Researcher: The target is a type II toxin-antitoxin system VapC family toxin from Sphingomonadales.

Target sequence: MSRVFDASAVLALLNNEKGAGKAASLIAGSSLSAVKAIEVQQKLIDVGMEAVAAETMLASLGLHITPFDAQQASIAASLRPIARQHRLSLADCACIALSRALQLPALSGDQAWKQISKEAGFTFDNVRR

Starting minibinder sequence: DIKALIRSLDNFVDEGNSFLTPEVIEFLIRRLFKKVEGDDELEEMLFELKRKTEKRKEEEKRQ

The two are predicted to dock like this:
Amino acid sequence: MSRVFDASAVLALLNNEKGAGKAASLIAGSSLSAVKAIEVQQKLIDVGMEAVAAETMLASLGLHITPFDAQQASIAASLRPIARQHRLSLADCACIALSRALQLPALSGDQAWKQISKEAGFTFDNVRR
Amino acid sequence: DIKALIRSLDNFVDEGNSFLTPEVIEFLIRRLFKKVEGDDELEEMLFELKRKTEKRKEEEKRQ
Repeated sequence: MSRVFDASAVLALLNNEKGAGKAASLIAGSSLSAVKAIEVQQKLIDVGMEAVAAETMLASLGLHITPFDAQQASIAASLRPIARQHRLSLADCACIALSRALQLPALSGDQAWKQISKEAGFTFDNVRR
Repeated sequence: DIKALIRSLDNFVDEGNSFLTPEVIEFLIRRLFKKVEGDDELEEMLFELKRKTEKRKEEEKRQ
């Protein structure tokens, strides 16, 4: 039931994209890496929301914003060969590290994650399906 | 700051931005009512936002 949301899954909900219904059904009680929260809040600010309102919006969705810690940093660092080969951002690695640490599927709209999920050690859940 | 969020959503309804569509704002309003339960000022602000959002949604259907 619970997922680790990628920023693309949160934004699919907020922009009413394909998969918005799935994201809405899963978002309460799910987790979001604090590092990925940067991406979501920056998008809200870019479209005109004040920073404090963007923070409050994210909190109102029912997501648990999980702090990034040293264990997650070690997991994220271990992804370096995969990240280099597949052009994963540091924030992508933080999301995947949280997915591995919590042993919960990562919900994302980025189809490239399907290809890497076995090698990177996480379960990919496609927000658009 | 829930008051700041409600004011920000109100601005999005006024501007007609393609991001945060009326359907998404209605979803957010439902969640916010639970968070503001017992606060008359915030409940009133949410009721006003709900009315404005419904009006905007009807206007978009006619266009």

Modeller: All the structures and binding changes here are computational predictions, not measurements.

Researcher: The first mutant changes the binder from L to S at position 5, L to V at position 9, F to M at position 19 and V to G at position 24. What happens?

Modeller: Binder L5 rests on target T56 and M57, and binder L9 grazes target M49 and M57. Binder F19 lies against target L14, N15, K43, L44 and V47, while binder V24 meets target L14 and N16. The predicted loss is large, so the starting design stays. The mutant has no reliable placement on the target. It probably sheds too much hydrophobic surface, though no single substitution can be blamed.

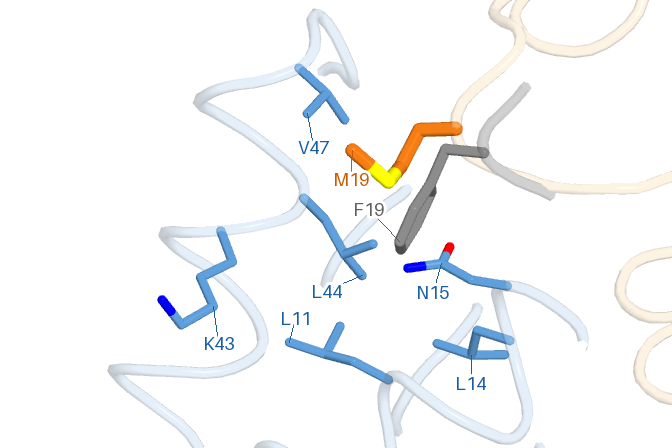
F to M at binder position 19, with the old side chain gray, the new one orange, and target L11, L14, N15, K43, L44 and V47 blue. Throughout, dashed lines are the polar contacts of just the one model drawn; the description keeps to bonds found in a majority of the models.

Researcher: What about S to F at position 8?

Modeller: S8, in the binder's first helix, touches target M49. The substitution is predicted to weaken binding and is dropped. The ring reaches target G48 and M49, and binder L5 gains contact with that methionine while binder F12 loses it. A hydrophobic group here may disturb its neighbours' packing.

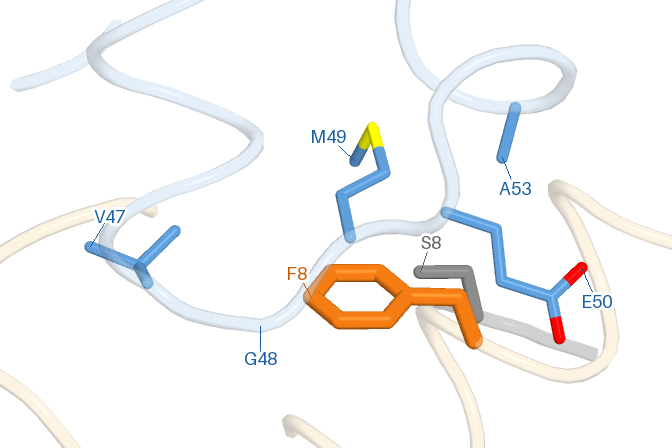
S to F at binder position 8, with target V47, G48, M49, E50 and A53.

Researcher: And I to Y at position 2?

Modeller: I2, at the start of the same binder helix, only brushes target T56. Predicted binding is about the same, so isoleucine stays. Tyrosine sits more fully against that threonine, but the contact seems to add little.

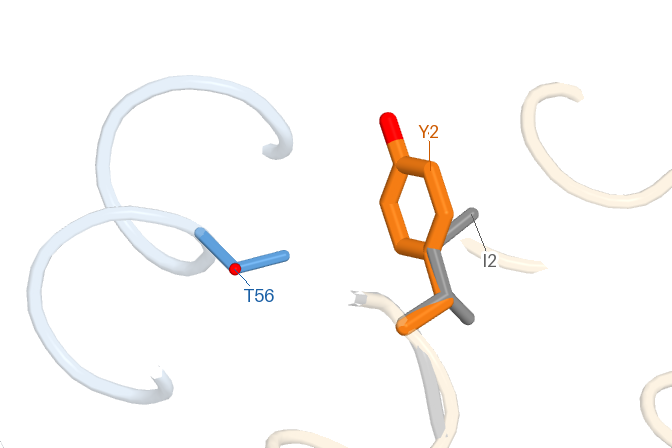
I to Y at binder position 2, beside target T56.

Researcher: How does N to H at position 17 fare?

Modeller: N17, in the loop between the binder's helices, makes glancing contact with target V47. The substitution is predicted to be tolerated without benefit and is not kept. Histidine makes the same marginal contact, which probably explains the similar result.

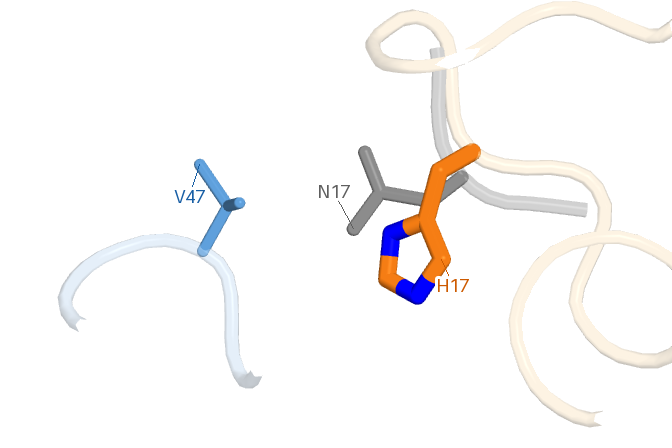
N to H at binder position 17, beside target V47.

Researcher: What does F to W at position 27 do?

Modeller: F27, in the binder's second helix, rests on target L13 and A24. This mutant is predicted to bind more tightly and becomes the best design so far. Tryptophan keeps those contacts and extends to target I27 and L61, so its larger ring probably covers this hydrophobic patch more completely.

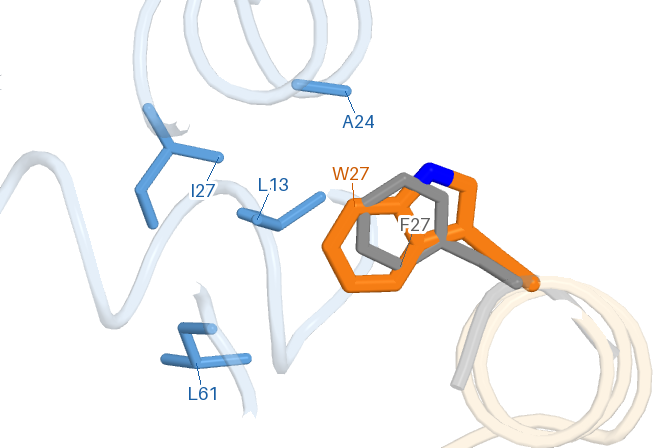
F to W at binder position 27, with target L13, A24, I27 and L61.

Researcher: With binder W27 in place, what about N to R at position 11?

Modeller: N11, in the binder's first helix, has no consistent contact with the target. The result is a predicted gain, and the substitution is carried forward. Arginine hydrogen-bonds to the backbone of target G48, and binder N17 gains a hydrogen bond to the backbone of target V47. The longer side chain plausibly bridges a gap that asparagine cannot.

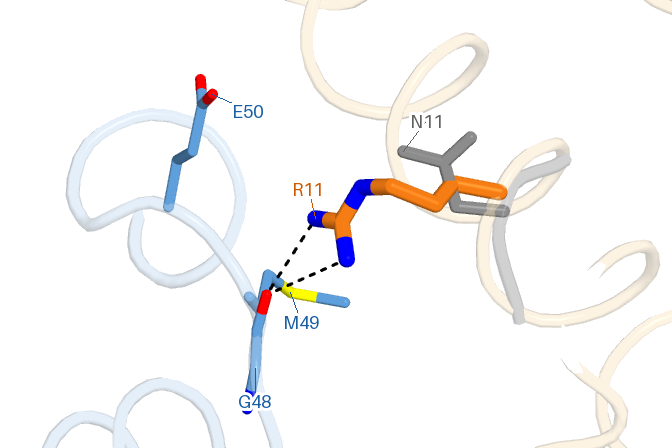
N to R at binder position 11, with target G48, M49 and E50.

Researcher: Does L to I at position 28 make a difference?

Modeller: L28, in the binder's second helix, lies against target M57. Predicted binding hardly changes, and leucine is retained. Isoleucine meets the same methionine, suggesting that either hydrophobic shape serves here.

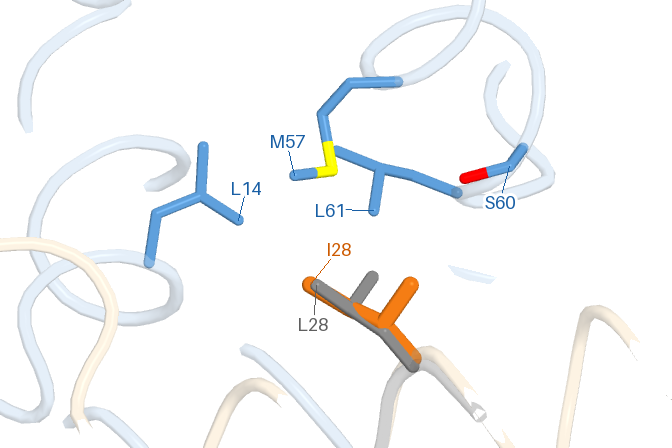
L to I at binder position 28, with target L14, M57, S60 and L61.

Researcher: What about I to Y at position 2, now that the binder has R11 and W27?

Modeller: Binder I2 still just skims target T56. The substitution is again predicted to be neutral and is left out. Tyrosine settles against that threonine, while binder K35 loses contact with target S60. These shifts may be minor, or they may cancel.

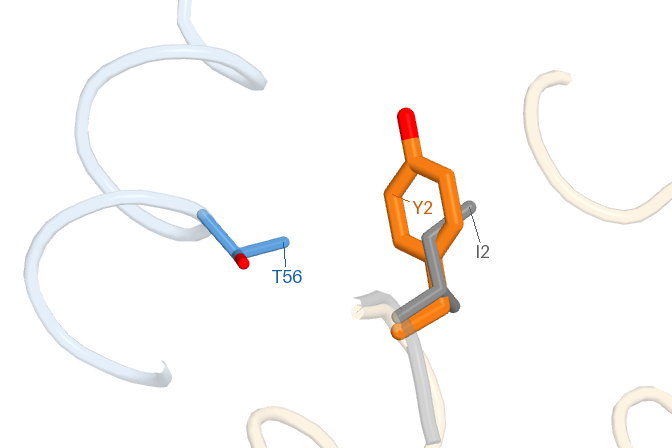
I to Y at binder position 2, with target T56.

Researcher: And L to N at position 20?

Modeller: L20, in the binder's loop, nestles against target L14 and M57. The mutant is predicted to bind much more weakly and is discarded. Asparagine scarcely reaches either residue, and binder F19 loses target K43, although binder A4 picks up target A53. A short polar amide is probably a poor match for these nonpolar side chains.

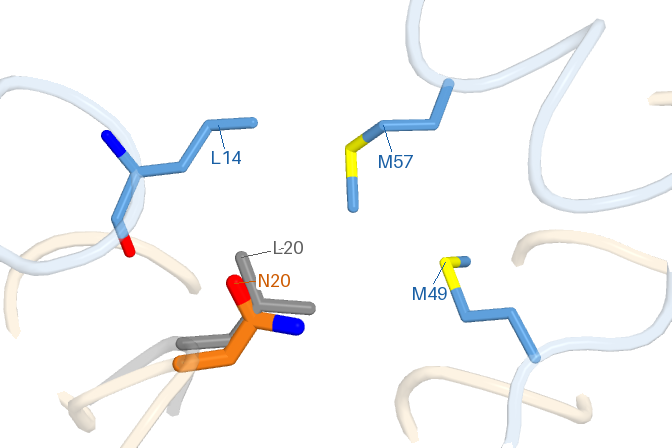
L to N at binder position 20, with target L14, M49 and M57.

Researcher: What comes of L to Q at position 5?

Modeller: L5, in the binder's first helix, sits on target T56 and M57. The substitution is predicted to be very damaging, so leucine stays. Glutamine keeps those contacts and hydrogen-bonds to target S60, and binder L9 now leans on target M57. However, binder F19 loses target L44, and binder L20 loses target M57. The hydrogen bond probably cannot repay the cost of putting a polar group into hydrophobic packing.

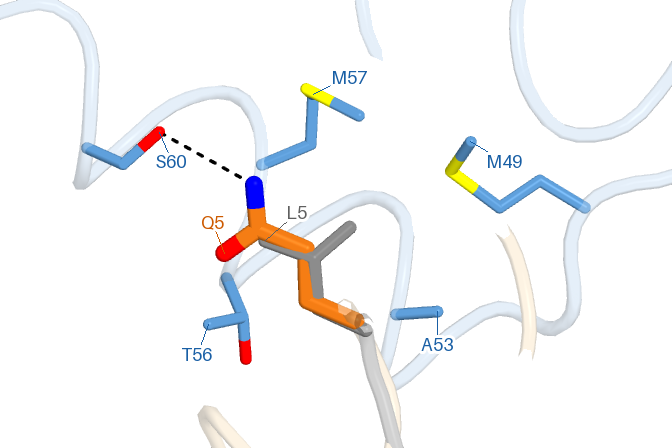
L to Q at binder position 5, with target M49, A53, T56, M57 and S60.

Researcher: How about S to I at position 8?

Modeller: In the best design so far, binder S8 lightly touches target M49, E50 and A53. There is a large predicted loss, and the mutant is set aside. Isoleucine presses on target M49, while binder F19 loses target L44. As with phenylalanine, a hydrophobic residue here seems to gain local contact at the expense of packing elsewhere.

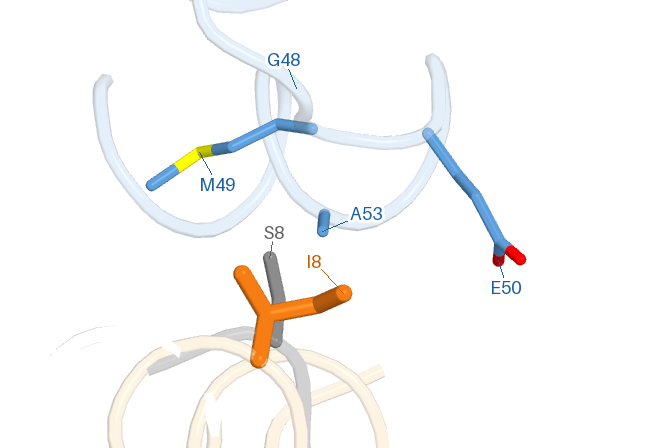
S to I at binder position 8, with target G48, M49, E50 and A53.

Researcher: What happens with F to S at position 12?

Modeller: F12, in the binder's first helix, covers target V47, G48 and M49. The substitution is predicted to weaken binding greatly and is not adopted. Serine makes no lasting contact, binder N17 loses its hydrogen bond to the backbone of target V47, and binder F19 loses target K43. The ring probably helps seat the nearby binder loop as well as covering the target.

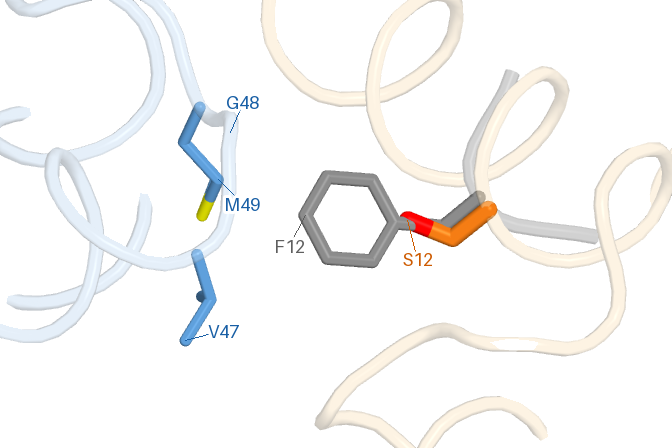
F to S at binder position 12, with target V47, G48 and M49.

Researcher: And F to L at position 12?

Modeller: This replaces the same ring over target V47, G48 and M49. The mutant is predicted to bind more weakly than the best design so far, so phenylalanine stays. Leucine holds on to only target G48, and binder F19 trades target L44 for target L11. The predicted loss is smaller than with serine, suggesting that hydrophobicity helps but the broad ring fits better.

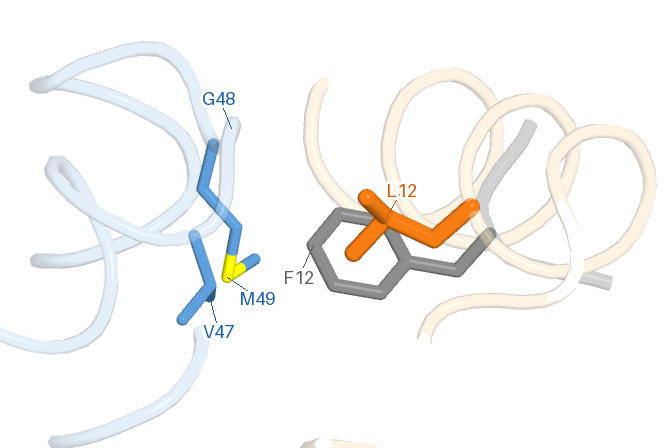
F to L at binder position 12, with target V47, G48 and M49.

Researcher: What about combining I to Y at position 2, S to R at position 8, L to I at position 9 and E to K at position 23?

Modeller: The old residues all make only faint contact: binder I2 with target T56, binder S8 with target M49, E50 and A53, binder L9 with target M49 and M57, and binder E23, in the second helix, with target N16. The combination is predicted to strengthen binding and becomes the best design so far.

Binder R8 forms a salt bridge with target E50, hydrogen-bonds to the backbone of target G48, and lies along target M49 and A53. Binder Y2 rests on target T56 and binder I9 on target M57, while binder K23 only grazes target N16. Meanwhile, binder R11 loses its hydrogen bond to target G48, and binder F12 loses target V47 and G48. Closer packing or charge pairing could contribute, but this mutant cannot separate them.

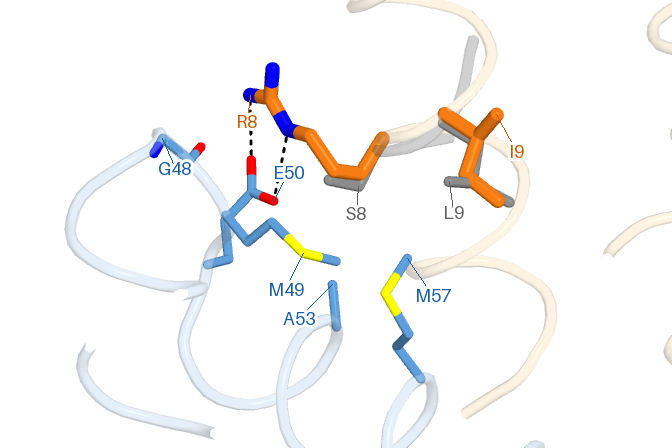
S to R at binder position 8 and L to I at position 9, with target G48, M49, E50, A53 and M57.

Researcher: From there, what about D to E at position 1, L to F at position 5, L to M at position 20 and V to G at position 24?

Modeller: D1, at the binder's tip, touches target V52 and hydrogen-bonds through its backbone to target T56. Binder L5 meets target T56 and M57, binder L20 meets target L14 and M57, and binder V24 meets target L14 and N16. The combination is predicted to be highly damaging and is dropped. No dependable bound arrangement emerges. Phenylalanine might crowd the interface, and glycine removes a side chain and may loosen the second helix, but the cause is unresolved.

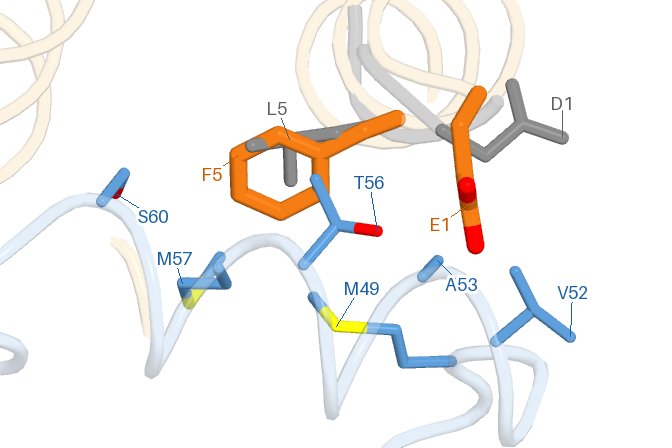
L to F at binder position 5 and D to E at position 1, with target M49, V52, A53, T56, M57 and S60.

Researcher: How does T to N at position 21 turn out?

Modeller: T21, in the binder's loop, just brushes target N16. The result is a predicted loss, so threonine remains. Asparagine makes fuller contact with target N16, and binder F12 regains target V47. These added contacts do not explain the outcome.

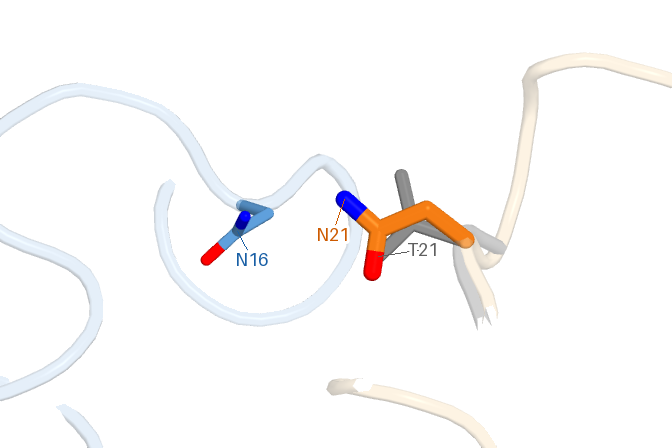
T to N at binder position 21, beside target N16.

Researcher: And R to S at position 8?

Modeller: Binder R8 pairs with target E50, bonds to the backbone of target G48, and rests on target M49 and A53. Restoring serine is predicted to be tolerated, with about the same binding, so arginine stays. Serine hydrogen-bonds to target E50, binder R11 recovers its bond to the backbone of target G48, and binder F12 regains target V47 and G48. The neighbours appear to compensate, suggesting that the earlier combination's predicted gain does not require binder R8.

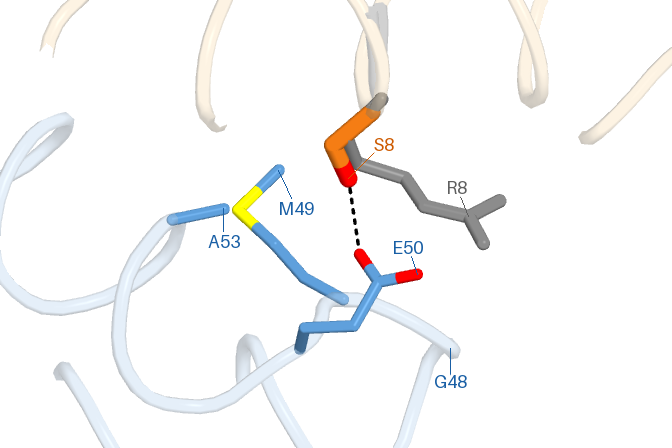
R to S at binder position 8, with target G48, M49, E50 and A53.

Researcher: Which design is best overall?

Modeller: It carries I to Y at position 2, S to R at position 8, L to I at position 9, N to R at position 11, E to K at position 23 and F to W at position 27. It is predicted to bind much more tightly than the starting design, with a confidently modelled interface.

Final sequence: DYKALIRRIDRFVDEGNSFLTPKVIEWLIRRLFKKVEGDDELEEMLFELKRKTEKRKEEEKRQ

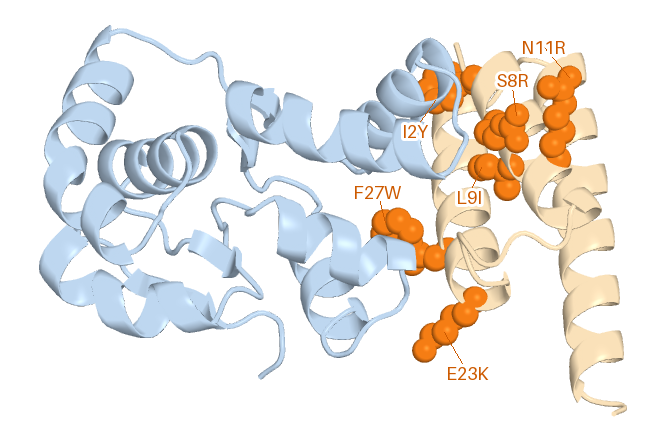
The whole final complex, with the target pale blue, the binder pale orange, and side chains that differ from the start as orange spheres.

Researcher: What does this target want from a binder?

Modeller: The predictions favor a hydrophobic interface with polar contacts alongside. Binder L5, I9 and L20 gather around target M57, and binder F19, L20 and V24 around target L14, although positions 9, 19 and 24 are never changed alone. Broad aromatic rings are favored at binder position 12, where phenylalanine covers target M49, and position 27, where tryptophan spans target L13, A24, I27 and L61.

Near target G48 and E50, the predictions favor arginine at binder position 11 and either serine or arginine at position 8. In the final design, both arginines form salt bridges with target E50. Binder D1 also hydrogen-bonds to target T56, and binder R31 to the backbone of target S60 and L61. Binder positions 2, 17 and 28 accept the alternatives tried without predicted benefit.

The predictions argue against polar replacements for binder L5 and L20, smaller side chains at position 12, phenylalanine or isoleucine at position 8, and asparagine at position 21. They favor preserving the existing hydrophobic packing over adding a contact that disrupts it.